The target is an AAA-ATPase-like domain-containing protein from Thermaurantimonas aggregans.

Target sequence: MPWSTSSGAEETSSKASSSTTNRTFRSIPVIKIPFASISYREISLSTALNDELDRIAHSYGHSLAGQSLSVKFGELIKVLHTASGQKVVVLIDEYDKPLIDYLDKDSLPCARQNRSVLKSFYSVLKNADPNLKLVFITILNCFIY

Starting minibinder: EEEEEEEEKEELLALMRDFAKEQNKKKGKPIFGFFRIKGRAYAVLFENNEMKVIEVPDPFEDN

Folding the sequences together gives this model.
Amino acid sequence: MPWSTSSGAEETSSKASSSTTNRTFRSIPVIKIPFASISYREISLSTALNDELDRIAHSYGHSLAGQSLSVKFGELIKVLHTASGQKVVVLIDEYDKPLIDYLDKDSLPCARQNRSVLKSFYSVLKNADPNLKLVFITILNCFIY
Amino acid sequence: EEEEEEEEKEELLALMRDFAKEQNKKKGKPIFGFFRIKGRAYAVLFENNEMKVIEVPDPFEDN
Repeated sequence: MPWSTSSGAEETSSKASSSTTNRTFRSIPVIKIPFASISYREISLSTALNDELDRIAHSYGHSLAGQSLSVKFGELIKVLHTASGQKVVVLIDEYDKPLIDYLDKDSLPCARQNRSVLKSFYSVLKNADPNLKLVFITILNCFIY
Repeated sequence: EEEEEEEEKEELLALMRDFAKEQNKKKGKPIFGFFRIKGRAYAVLFENNEMKVIEVPDPFEDN
């Protein structure tokens, strides 16, 4: 549901909304995901990202209703765009870390699973392009690209 | 109109530079990455407090 006016706007005396009809938001909403700082090794990458998205939403006063990681991510981007009136900036640090951590022979199934999760995660960003102002992704291993 | 577009560009550049600088300090290494603006993709190298940028095909669009 849209933002609550929370009573402060009930003044009706002048109704001349010349000064307030098109409020400009002061800051651009930012989704920052530092892969090194989330707990994907202790819990799955999907769960860790899910928790991080909920944490980010909560910091902006929102609860996400989506039931999958991809739906939650798309929901977060749209909610922040709507609430702020500004397209969203996404900053991702060490995007390839959940792959690099598992490159040894015995860990390859985990790396493949994580690659699938990361691919889905990026697809959300591509589909959400109309709601995004900037996507900036850092990587640890430039030789992959 | 033109002023708003220039202010937005400067704000985005500052965000990217600050983010890359923060990561550079934490890791003590050059920062490699990619960004997208208005459907166009760019590769980034941040080293020696300098950000070098070139336009590239989307590095994550492999399907």

Every structure and binding outcome here was predicted by computation, and none was measured.

## Step 1: Helix charges and Pro59

The binder received p.Glu8Arg, p.Glu11Asp, p.Lys27Tyr and p.Pro59Ile. On its helix, Glu8 had paired with target Lys133, Glu11 had touched target Ile28, and Lys27 had bridged to target Asp93 and Glu94; loop residue Pro59 had grazed target Tyr145.

The set was expected to reduce affinity and was dropped. Binder Arg8, Asp11 and Ile59 made no lasting contact, and Tyr27 hydrogen-bonded to target Glu94. Losing charge pairs at both ends of the helix probably hurt.

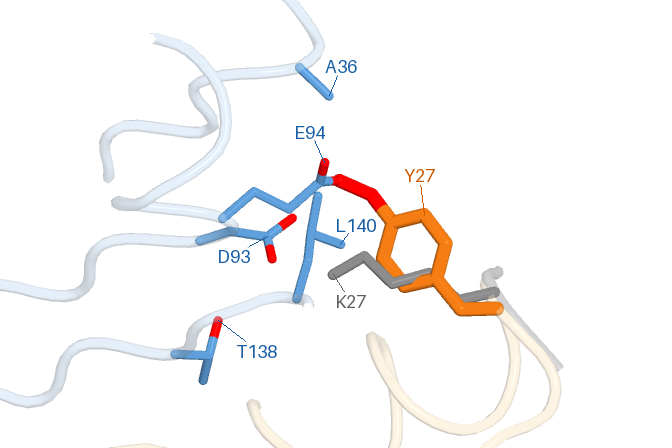
The p.Lys27Tyr edit near target Asp93 and Glu94, with the old side chain gray, the new one orange and target residues blue. Dashes in these pictures mark polar contacts in a single prediction; a bond that most other predictions lack is treated as absent in the text.

## Step 2: Two phenylalanines

The edits were p.Phe19Ser and p.Phe60Ile. Binder Phe19 had covered a patch including target Leu91, Phe136 and Thr138, while loop residue Phe60 had nestled among target Tyr95, Tyr122, Ile137 and Tyr145.

Predicted affinity hardly changed, and the starting design stayed. Binder Ser19 retained only target Phe136, and Ile60 only Tyr122. The binder shifted, and new hydrogen bonds from its Gln23 to target Asp93 and Thr138 may have compensated.

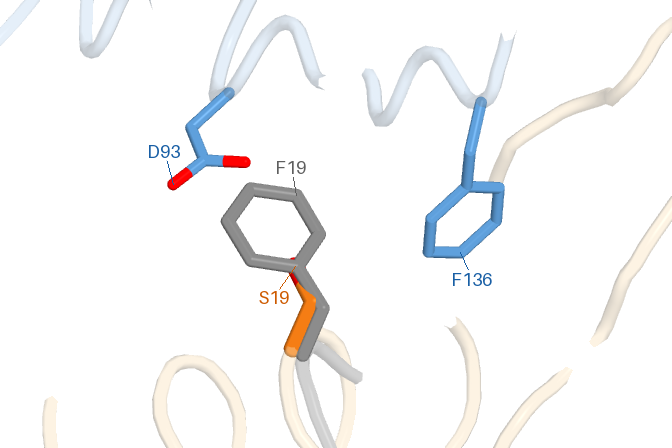
The p.Phe19Ser edit with target Asp93 and Phe136, the old binder superposed on the new pose.

## Step 3: Met16, Arg36 and Asp58

This step combined p.Met16Glu, p.Arg36Gln and p.Asp58Glu. The binder's helical Met16 had rested on target Leu134 and Phe136. Arg36, on its first strand, had formed a salt bridge to target Asp129 and, like loop residue Asp58, touched target Tyr122.

The edits were predicted to destabilize the complex severely and were discarded. No reliable binding geometry emerged. Placing a carboxylate against hydrophobic side chains was a plausible cause, as was removing the salt bridge.

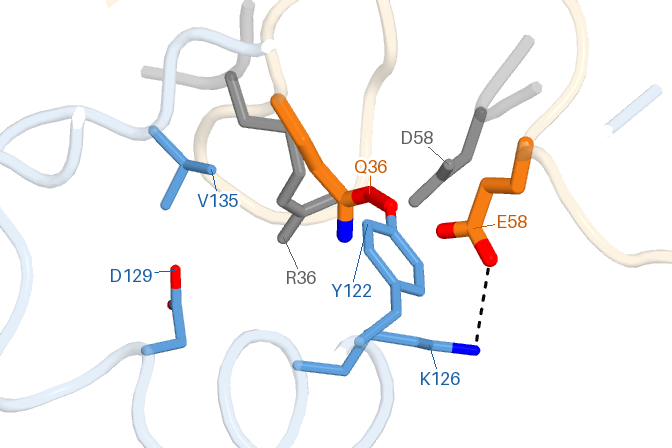
The p.Arg36Gln and p.Asp58Glu edits with target Tyr122, Lys126, Asp129 and Val135.

## Step 4: Glu22 and the first strand

Next came p.Glu22Trp, p.Phe32Thr and p.Phe35Val. Binder Glu22 had paired with target Lys32; on the strand, Phe32 had touched target Ile139 and Cys142, and Phe35 target Leu134 and Phe136.

The modelled interface deteriorated, so none was kept. Binder Thr32 preserved the backbone hydrogen bond to target Ile139, and Val35 kept its predecessor's partners. Trp22 only brushed target Lys32, making the missing salt bridge a reasonable suspect.

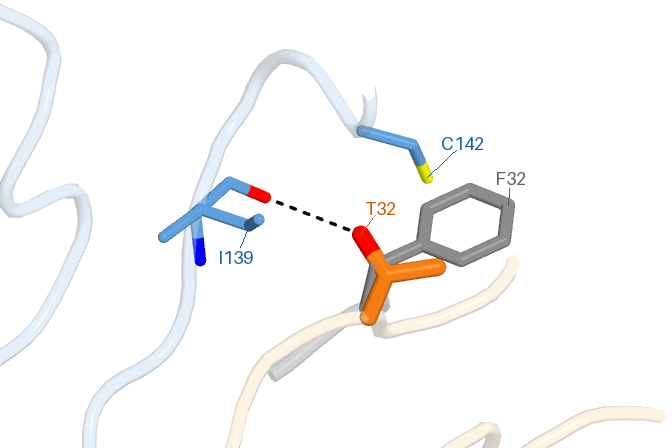
The p.Phe32Thr edit beside target Ile139 and Cys142.

## Step 5: Leu12 and Gln23

Two helix edits followed, p.Leu12Thr and p.Gln23Arg. Binder Leu12 had leaned on target Lys133 and Leu134, and Gln23 on target Asp93.

This pair was computed to be unfavorable and was set aside. Binder Thr12 held only target Leu134. Arg23 gained salt bridges to target Asp93 and Glu94, but binder Glu22 lost its own and Phe19 lost some packing, suggesting that the long arginine disturbed its neighbors.

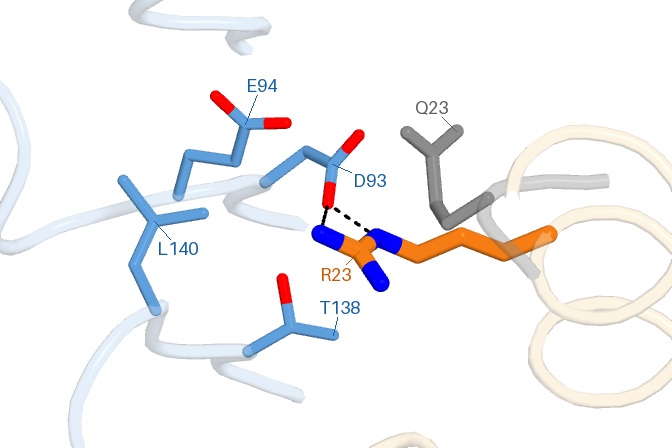
The p.Gln23Arg edit with target Asp93, Glu94, Thr138 and Leu140.

## Step 6: Helix, strand and loops

The edits were p.Met16Asp, p.Phe35Tyr, p.Gly39Lys and p.Phe60Trp. Binder Met16 and Phe35 had shared target Leu134 and Phe136, Gly39 had skimmed target Asp129, and Phe60 had sat among the target's tyrosines.

A large loss of affinity was predicted, and all were rejected. The binder could not be placed with confidence. An acid at its position 16 was common to this step and step 3, although the bulkier aromatics could also have interfered.

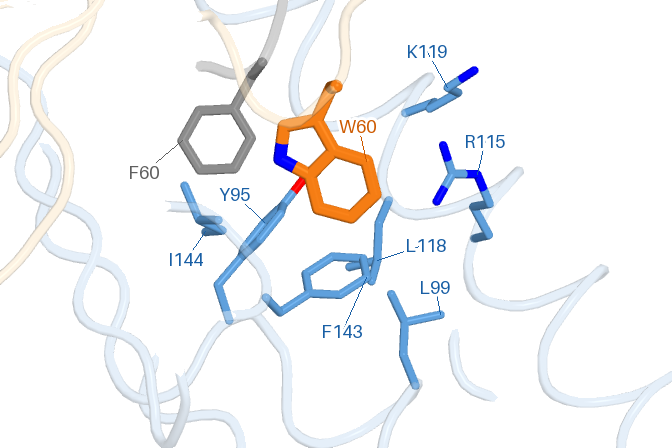
The p.Phe60Trp edit with target Tyr95, Arg115, Lys119 and Phe143.

## Step 7: Met16, Lys27 and Phe32

Here p.Met16Ala accompanied p.Lys27Tyr and p.Phe32Arg. The old binder residues had engaged, respectively, the target's Leu134 and Phe136, its acidic Asp93 and Glu94, and its Ile139 and Cys142.

The variant was inferior by the score and went no further. In a shifted pose, binder Ala16 reached only target Phe136, Tyr27 offered a hydrogen bond in place of salt bridges, and Arg32 kept just the backbone bond. Thinner packing and lost charge pairing probably both contributed.

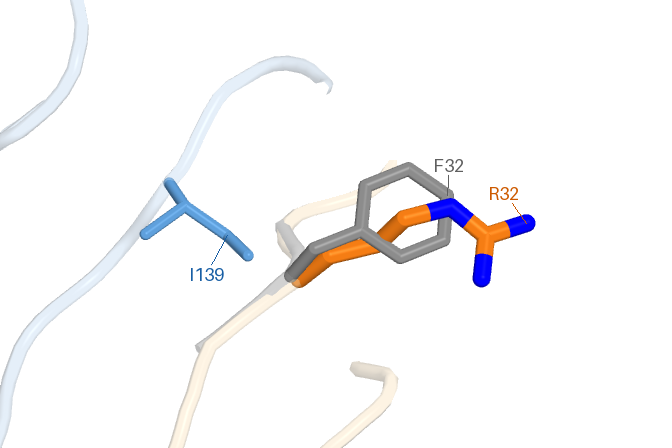
The p.Phe32Arg edit with target Ile139, the old binder overlaid on the new pose.

## Step 8: The first strand and the C-terminus

This step brought p.Phe32Arg, p.Phe35Ala and p.Asn63Gln. Binder Phe32 had lain against target Ile139 and Cys142, Phe35 against target Leu134 and Phe136, and Asn63 had scarcely reached target Lys119.

The edits were expected to enhance affinity, and all three entered the best design so far. Binder Arg32 retained the backbone bond, Ala35 touched target Phe136, and Gln63 had no stable partner. Binder Arg36 gained a hydrogen bond to target Tyr122 and packing on Val135, so removing the neighboring ring may have let the strand settle.

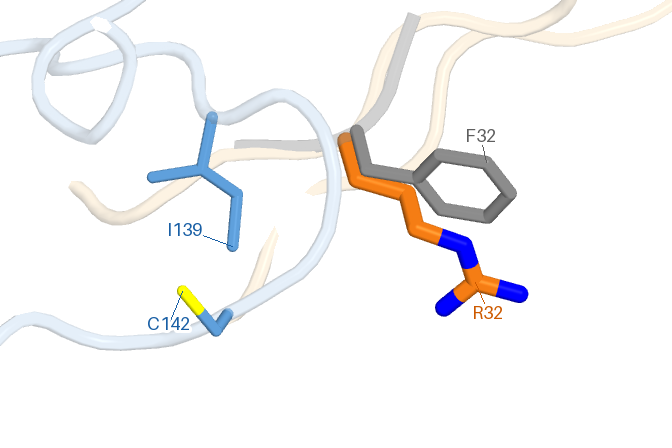
The p.Phe32Arg edit near target Ile139 and Cys142.

## Step 9: Gln23 and Ala35

The new background received p.Gln23Arg and p.Ala35Phe. Binder Gln23 had touched target Asp93, and Ala35 target Phe136.

The modelled interface deteriorated sharply, and neither edit survived. The pose moved, with binder Phe35 and nearby residues meeting target Trp3. Binder Arg23 bridged to target Asp93 and Glu94 while Lys27 lost its bridge to Asp93. Competition for the same acids, or the restored ring's bulk, could have been responsible.

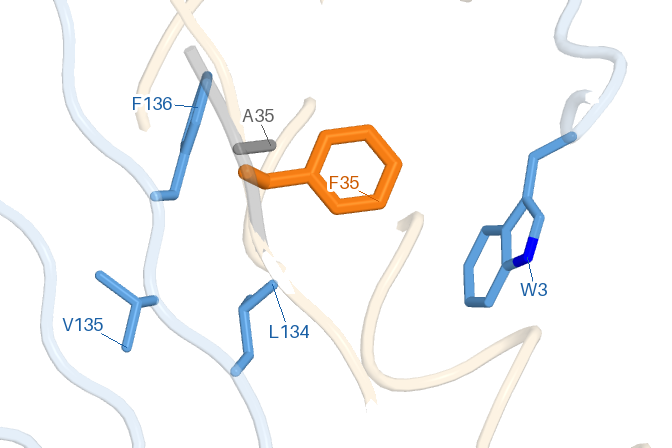
The p.Ala35Phe edit with target Trp3, Leu134, Val135 and Phe136.

## Step 10: Met16, Ile31 and Arg36

The edits were p.Met16Asp, p.Ile31Val and p.Arg36Val. Binder Met16 had covered target Leu134 and Phe136, Ile31 had touched target Thr138, and Arg36 had engaged target Tyr122, Lys126, Val135 and Asp129.

The combination was computed to be strongly unfavorable and was abandoned. Once more, an acid at binder position 16 coincided with no trustworthy pose. Valine also could not replace arginine's polar bonds, so the blame could not be divided.

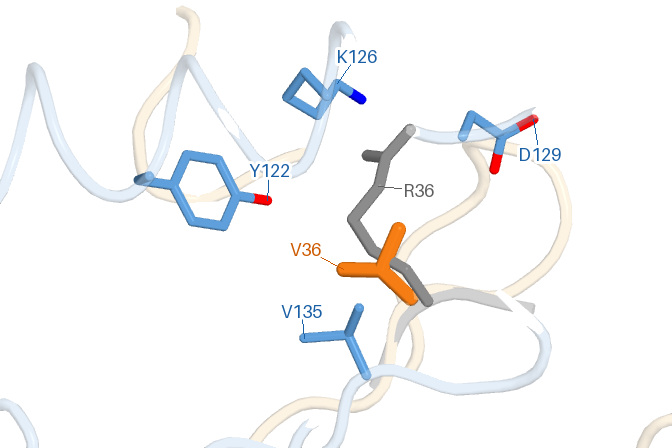
The p.Arg36Val edit with target Tyr122, Lys126, Asp129 and Val135.

## Step 11: Phe19 and Gly39

This step paired p.Phe19Leu with p.Gly39Lys. Binder Phe19 had spanned the target from Lys32 and Leu91 to Phe136 and Thr138; Gly39 had lain just within reach of target Asp129.

Expected affinity fell, leaving the step 8 design in place. Binder Leu19 kept target Leu91 and Phe136, and Lys39 touched Asp129 without a salt bridge. The pose shifted and binder Glu22 lost target Lys32. Since serine had been tolerated in step 2, that rearrangement may have mattered more than side-chain size.

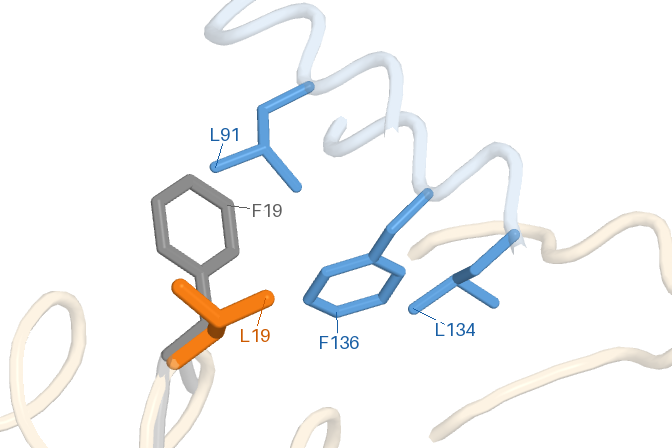
The p.Phe19Leu edit with target Leu91, Leu134 and Phe136, the old binder superposed on the new pose.

## Step 12: Lys27, Phe34 and Ile37

Next were p.Lys27Ile, p.Phe34Ala and p.Ile37Arg. Binder Lys27 had paired with target Asp93 and Glu94; on the strand, Phe34 had touched target Tyr122 and Ile137, and Ile37 target Leu134.

The result was computed to be about neutral and was not adopted. Binder Ile27 and Arg37 made only glancing contacts, while Ala34 kept its backbone bond to target Ile137 and touched Tyr145. In the shifted pose, a salt bridge from binder Glu8 to target Lys133 perhaps offset the losses.

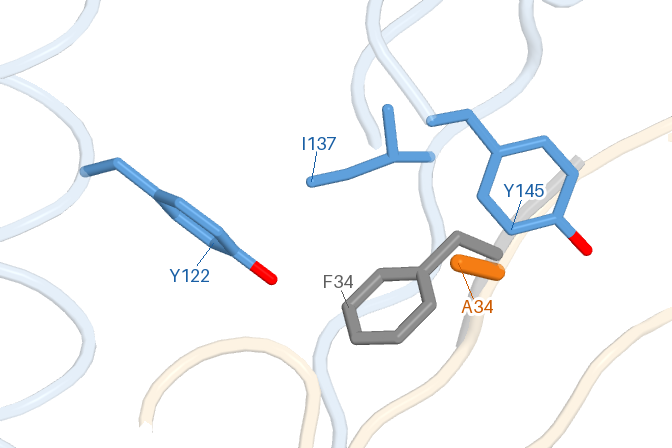
The p.Phe34Ala edit with target Tyr122, Ile137 and Tyr145.

## Step 13: Phe19, Lys27 and Ile31

The binder received p.Phe19Ile, p.Lys27Arg and p.Ile31Phe. Its Phe19 had filled the patch around target Leu91, Lys27 had bridged to target Asp93 and Glu94, and Ile31 had rested on target Thr138.

These edits were predicted to destabilize the complex greatly and were dropped. Binder Ile19 kept target Leu91 and Phe136, while Phe31 added contact with Phe136. Arg27 formed no salt bridges despite its charge, and binder Glu22 lost its own. The added ring may have crowded the helix away from its polar partners.

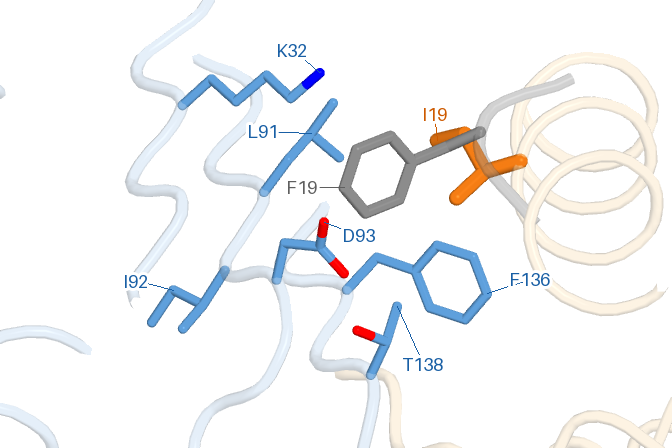
The p.Phe19Ile edit with target Lys32, Leu91, Asp93, Phe136 and Thr138.

## Step 14: Ala20, Gln23 and Arg36

The edits were p.Ala20Phe, p.Gln23Thr and p.Arg36Lys. Binder Ala20 had faced target Phe136, Gln23 had touched target Asp93, and Arg36 had bonded to target Tyr122 and Asp129.

By the score this variant was inferior, and it was not kept. Binder Phe20 additionally reached target Thr138 and Thr23 stayed on Asp93, but Lys36 retained only the backbone bond to target Val135. The site seemed to need arginine's reach and branched hydrogen bonding, though binder Lys27 also lost its bridge to Asp93.

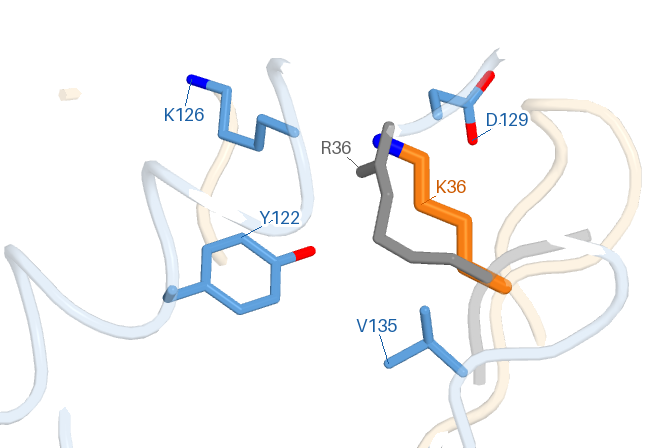
The p.Arg36Lys edit with target Tyr122, Lys126, Asp129 and Val135.

## Step 15: Along the helix

This step joined p.Leu12Ile, p.Ala20Glu and p.Glu22Ala. Binder Leu12 had touched target Lys133, Ala20 had met target Phe136, and Glu22 had paired with target Lys32.

The trio was expected to reduce affinity and was discarded. Binder Ile12 added target Leu134, but Glu20 and Ala22 had no lasting partners, and Lys27 lost its salt bridges. An acid beside target Phe136 and weaker charge pairing probably outweighed the extra packing.

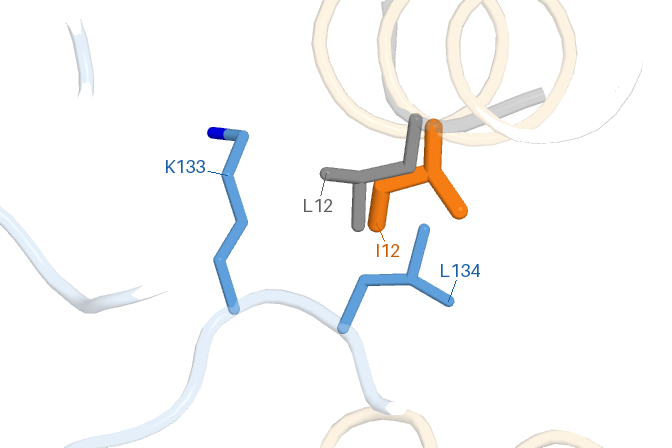
The p.Leu12Ile edit beside target Lys133 and Leu134.

## Step 16: Leu12 and Phe60

The edits were p.Leu12Thr and p.Phe60Leu. Binder Leu12 had leaned on target Lys133, and Phe60 now on target Tyr122 and Ile144.

The modelled interface improved, and both edits joined the best design so far. Binder Thr12 met target Leu134, while Glu11 gained a salt bridge to target Lys133. Leu60 fitted against target Tyr95 and Tyr122, perhaps more easily than a rigid ring. Thr12 had also appeared in unfavorable step 5, so any benefit from it seemed to depend on context.

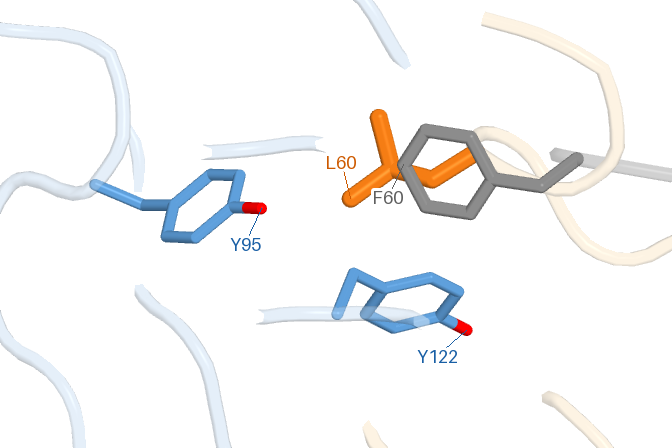
The p.Phe60Leu edit with target Tyr95 and Tyr122, the old binder overlaid on the new pose.

## Step 17: Met16 and Ile31

Then came p.Met16Ile and p.Ile31Ser. Binder Met16 had lain on target Leu134 and Phe136, and Ile31 on target Thr138.

Computed affinity was essentially unchanged, so the step 16 design remained. Binder Ile16 preserved methionine's partners, consistent with a need for hydrophobic bulk there. Ser31 let go of the target, suggesting that the Thr138 contact was dispensable.

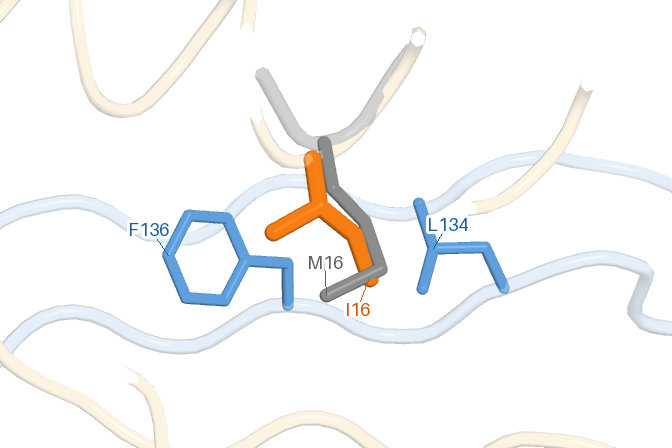
The p.Met16Ile edit against target Leu134 and Phe136.

## Step 18: Lys29, Phe34 and Tyr42

The edits were p.Lys29Arg, p.Phe34Leu and p.Tyr42Phe. Binder Lys29, in a loop, had brushed target Leu140; Phe34 had packed and backbone-bonded to target Ile137; Tyr42, on the second strand, had lacked a regular partner.

The set was computed to be highly unfavorable and was rejected. No dependable pose was found. The earlier contacts did not explain this, especially as alanine had been tolerated at binder position 34.

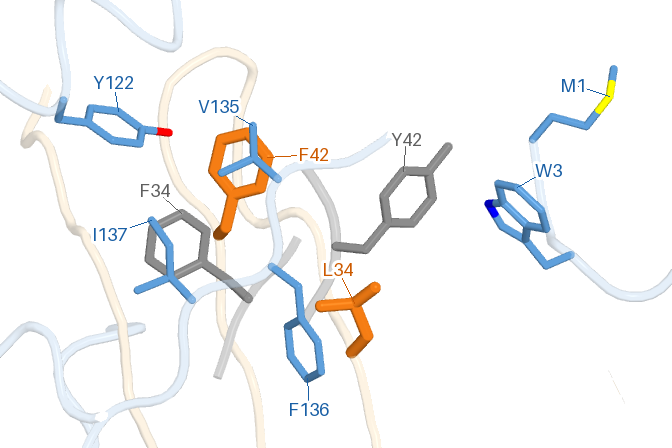
The p.Phe34Leu and p.Tyr42Phe edits with target Trp3, Tyr122, Phe136 and Ile137, the variant superposed on the earlier design's pose.

## Step 19: Leu15, Gln23, Lys29 and Ala41

This step combined p.Leu15Ile, p.Gln23Leu, p.Lys29Arg and p.Ala41Val. Binder Leu15 had touched target Lys133, Gln23 target Asp93, and Lys29, faintly, target Leu140; Ala41 had made no sustained contact.

The edits were predicted to stabilize the complex, and all four were kept. Binder Ile15 extended to target Val89 and Leu134, Arg29 bridged to target Glu94, and Thr12 gained a hydrogen bond to target Lys133. Leu23 stayed on target Asp93, and Val41 remained uninvolved. Broader packing and the added charge pair were likely contributors, though neither was isolated.

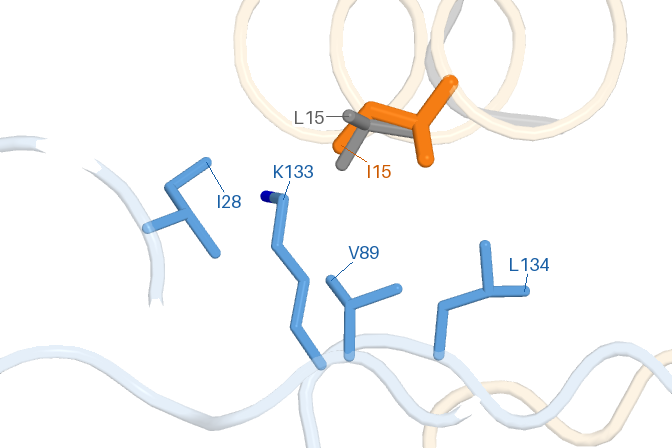
The p.Leu15Ile edit with target Ile28, Val89, Lys133 and Leu134.

## What the predictions favored

The step 19 design was best overall, with a confidently modelled interface and a predicted affinity far above the start. It carried the edits of steps 8, 16 and 19.

Final minibinder: EEEEEEEEKEETLAIMRDFAKELNKKKGRPIRGFARIKGRVYAVLFENNEMKVIEVPDPLEDQ

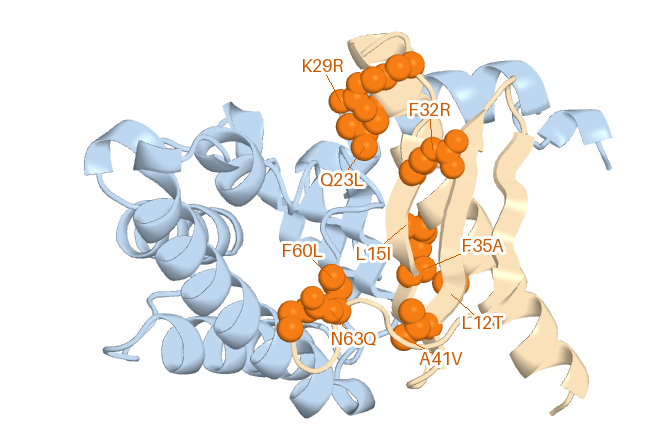
The whole final complex, with the target pale blue, the binder pale orange and side chains differing from the start as orange spheres.

The predictions favored a binder strand whose residues 32, 34 and 36 paired through their backbones with target Ile139, Ile137 and Val135. Beside it, the helix covered target Val89, Leu91, Leu134 and Phe136 with binder Ile15, Met16, Phe19 and Ala20. Isoleucine also served at binder position 16, and the best designs had a small residue at 35 and leucine at 60 against the target's tyrosines.

Around that core, they favored complementary charges: binder Glu11, Glu22 and Glu61 facing target Lys133, Lys32 and Lys126, binder Lys27 and Arg29 facing the target's Asp93–Glu94 pair, and binder Arg36 reaching target Asp129 and Tyr122.

Because edits always came in groups, the warnings were inferences. The predictions argued most strongly against an acid at binder position 16, and also against replacing Arg36 or Glu22, placing arginine at 23, or enlarging Ala20 or Ala35.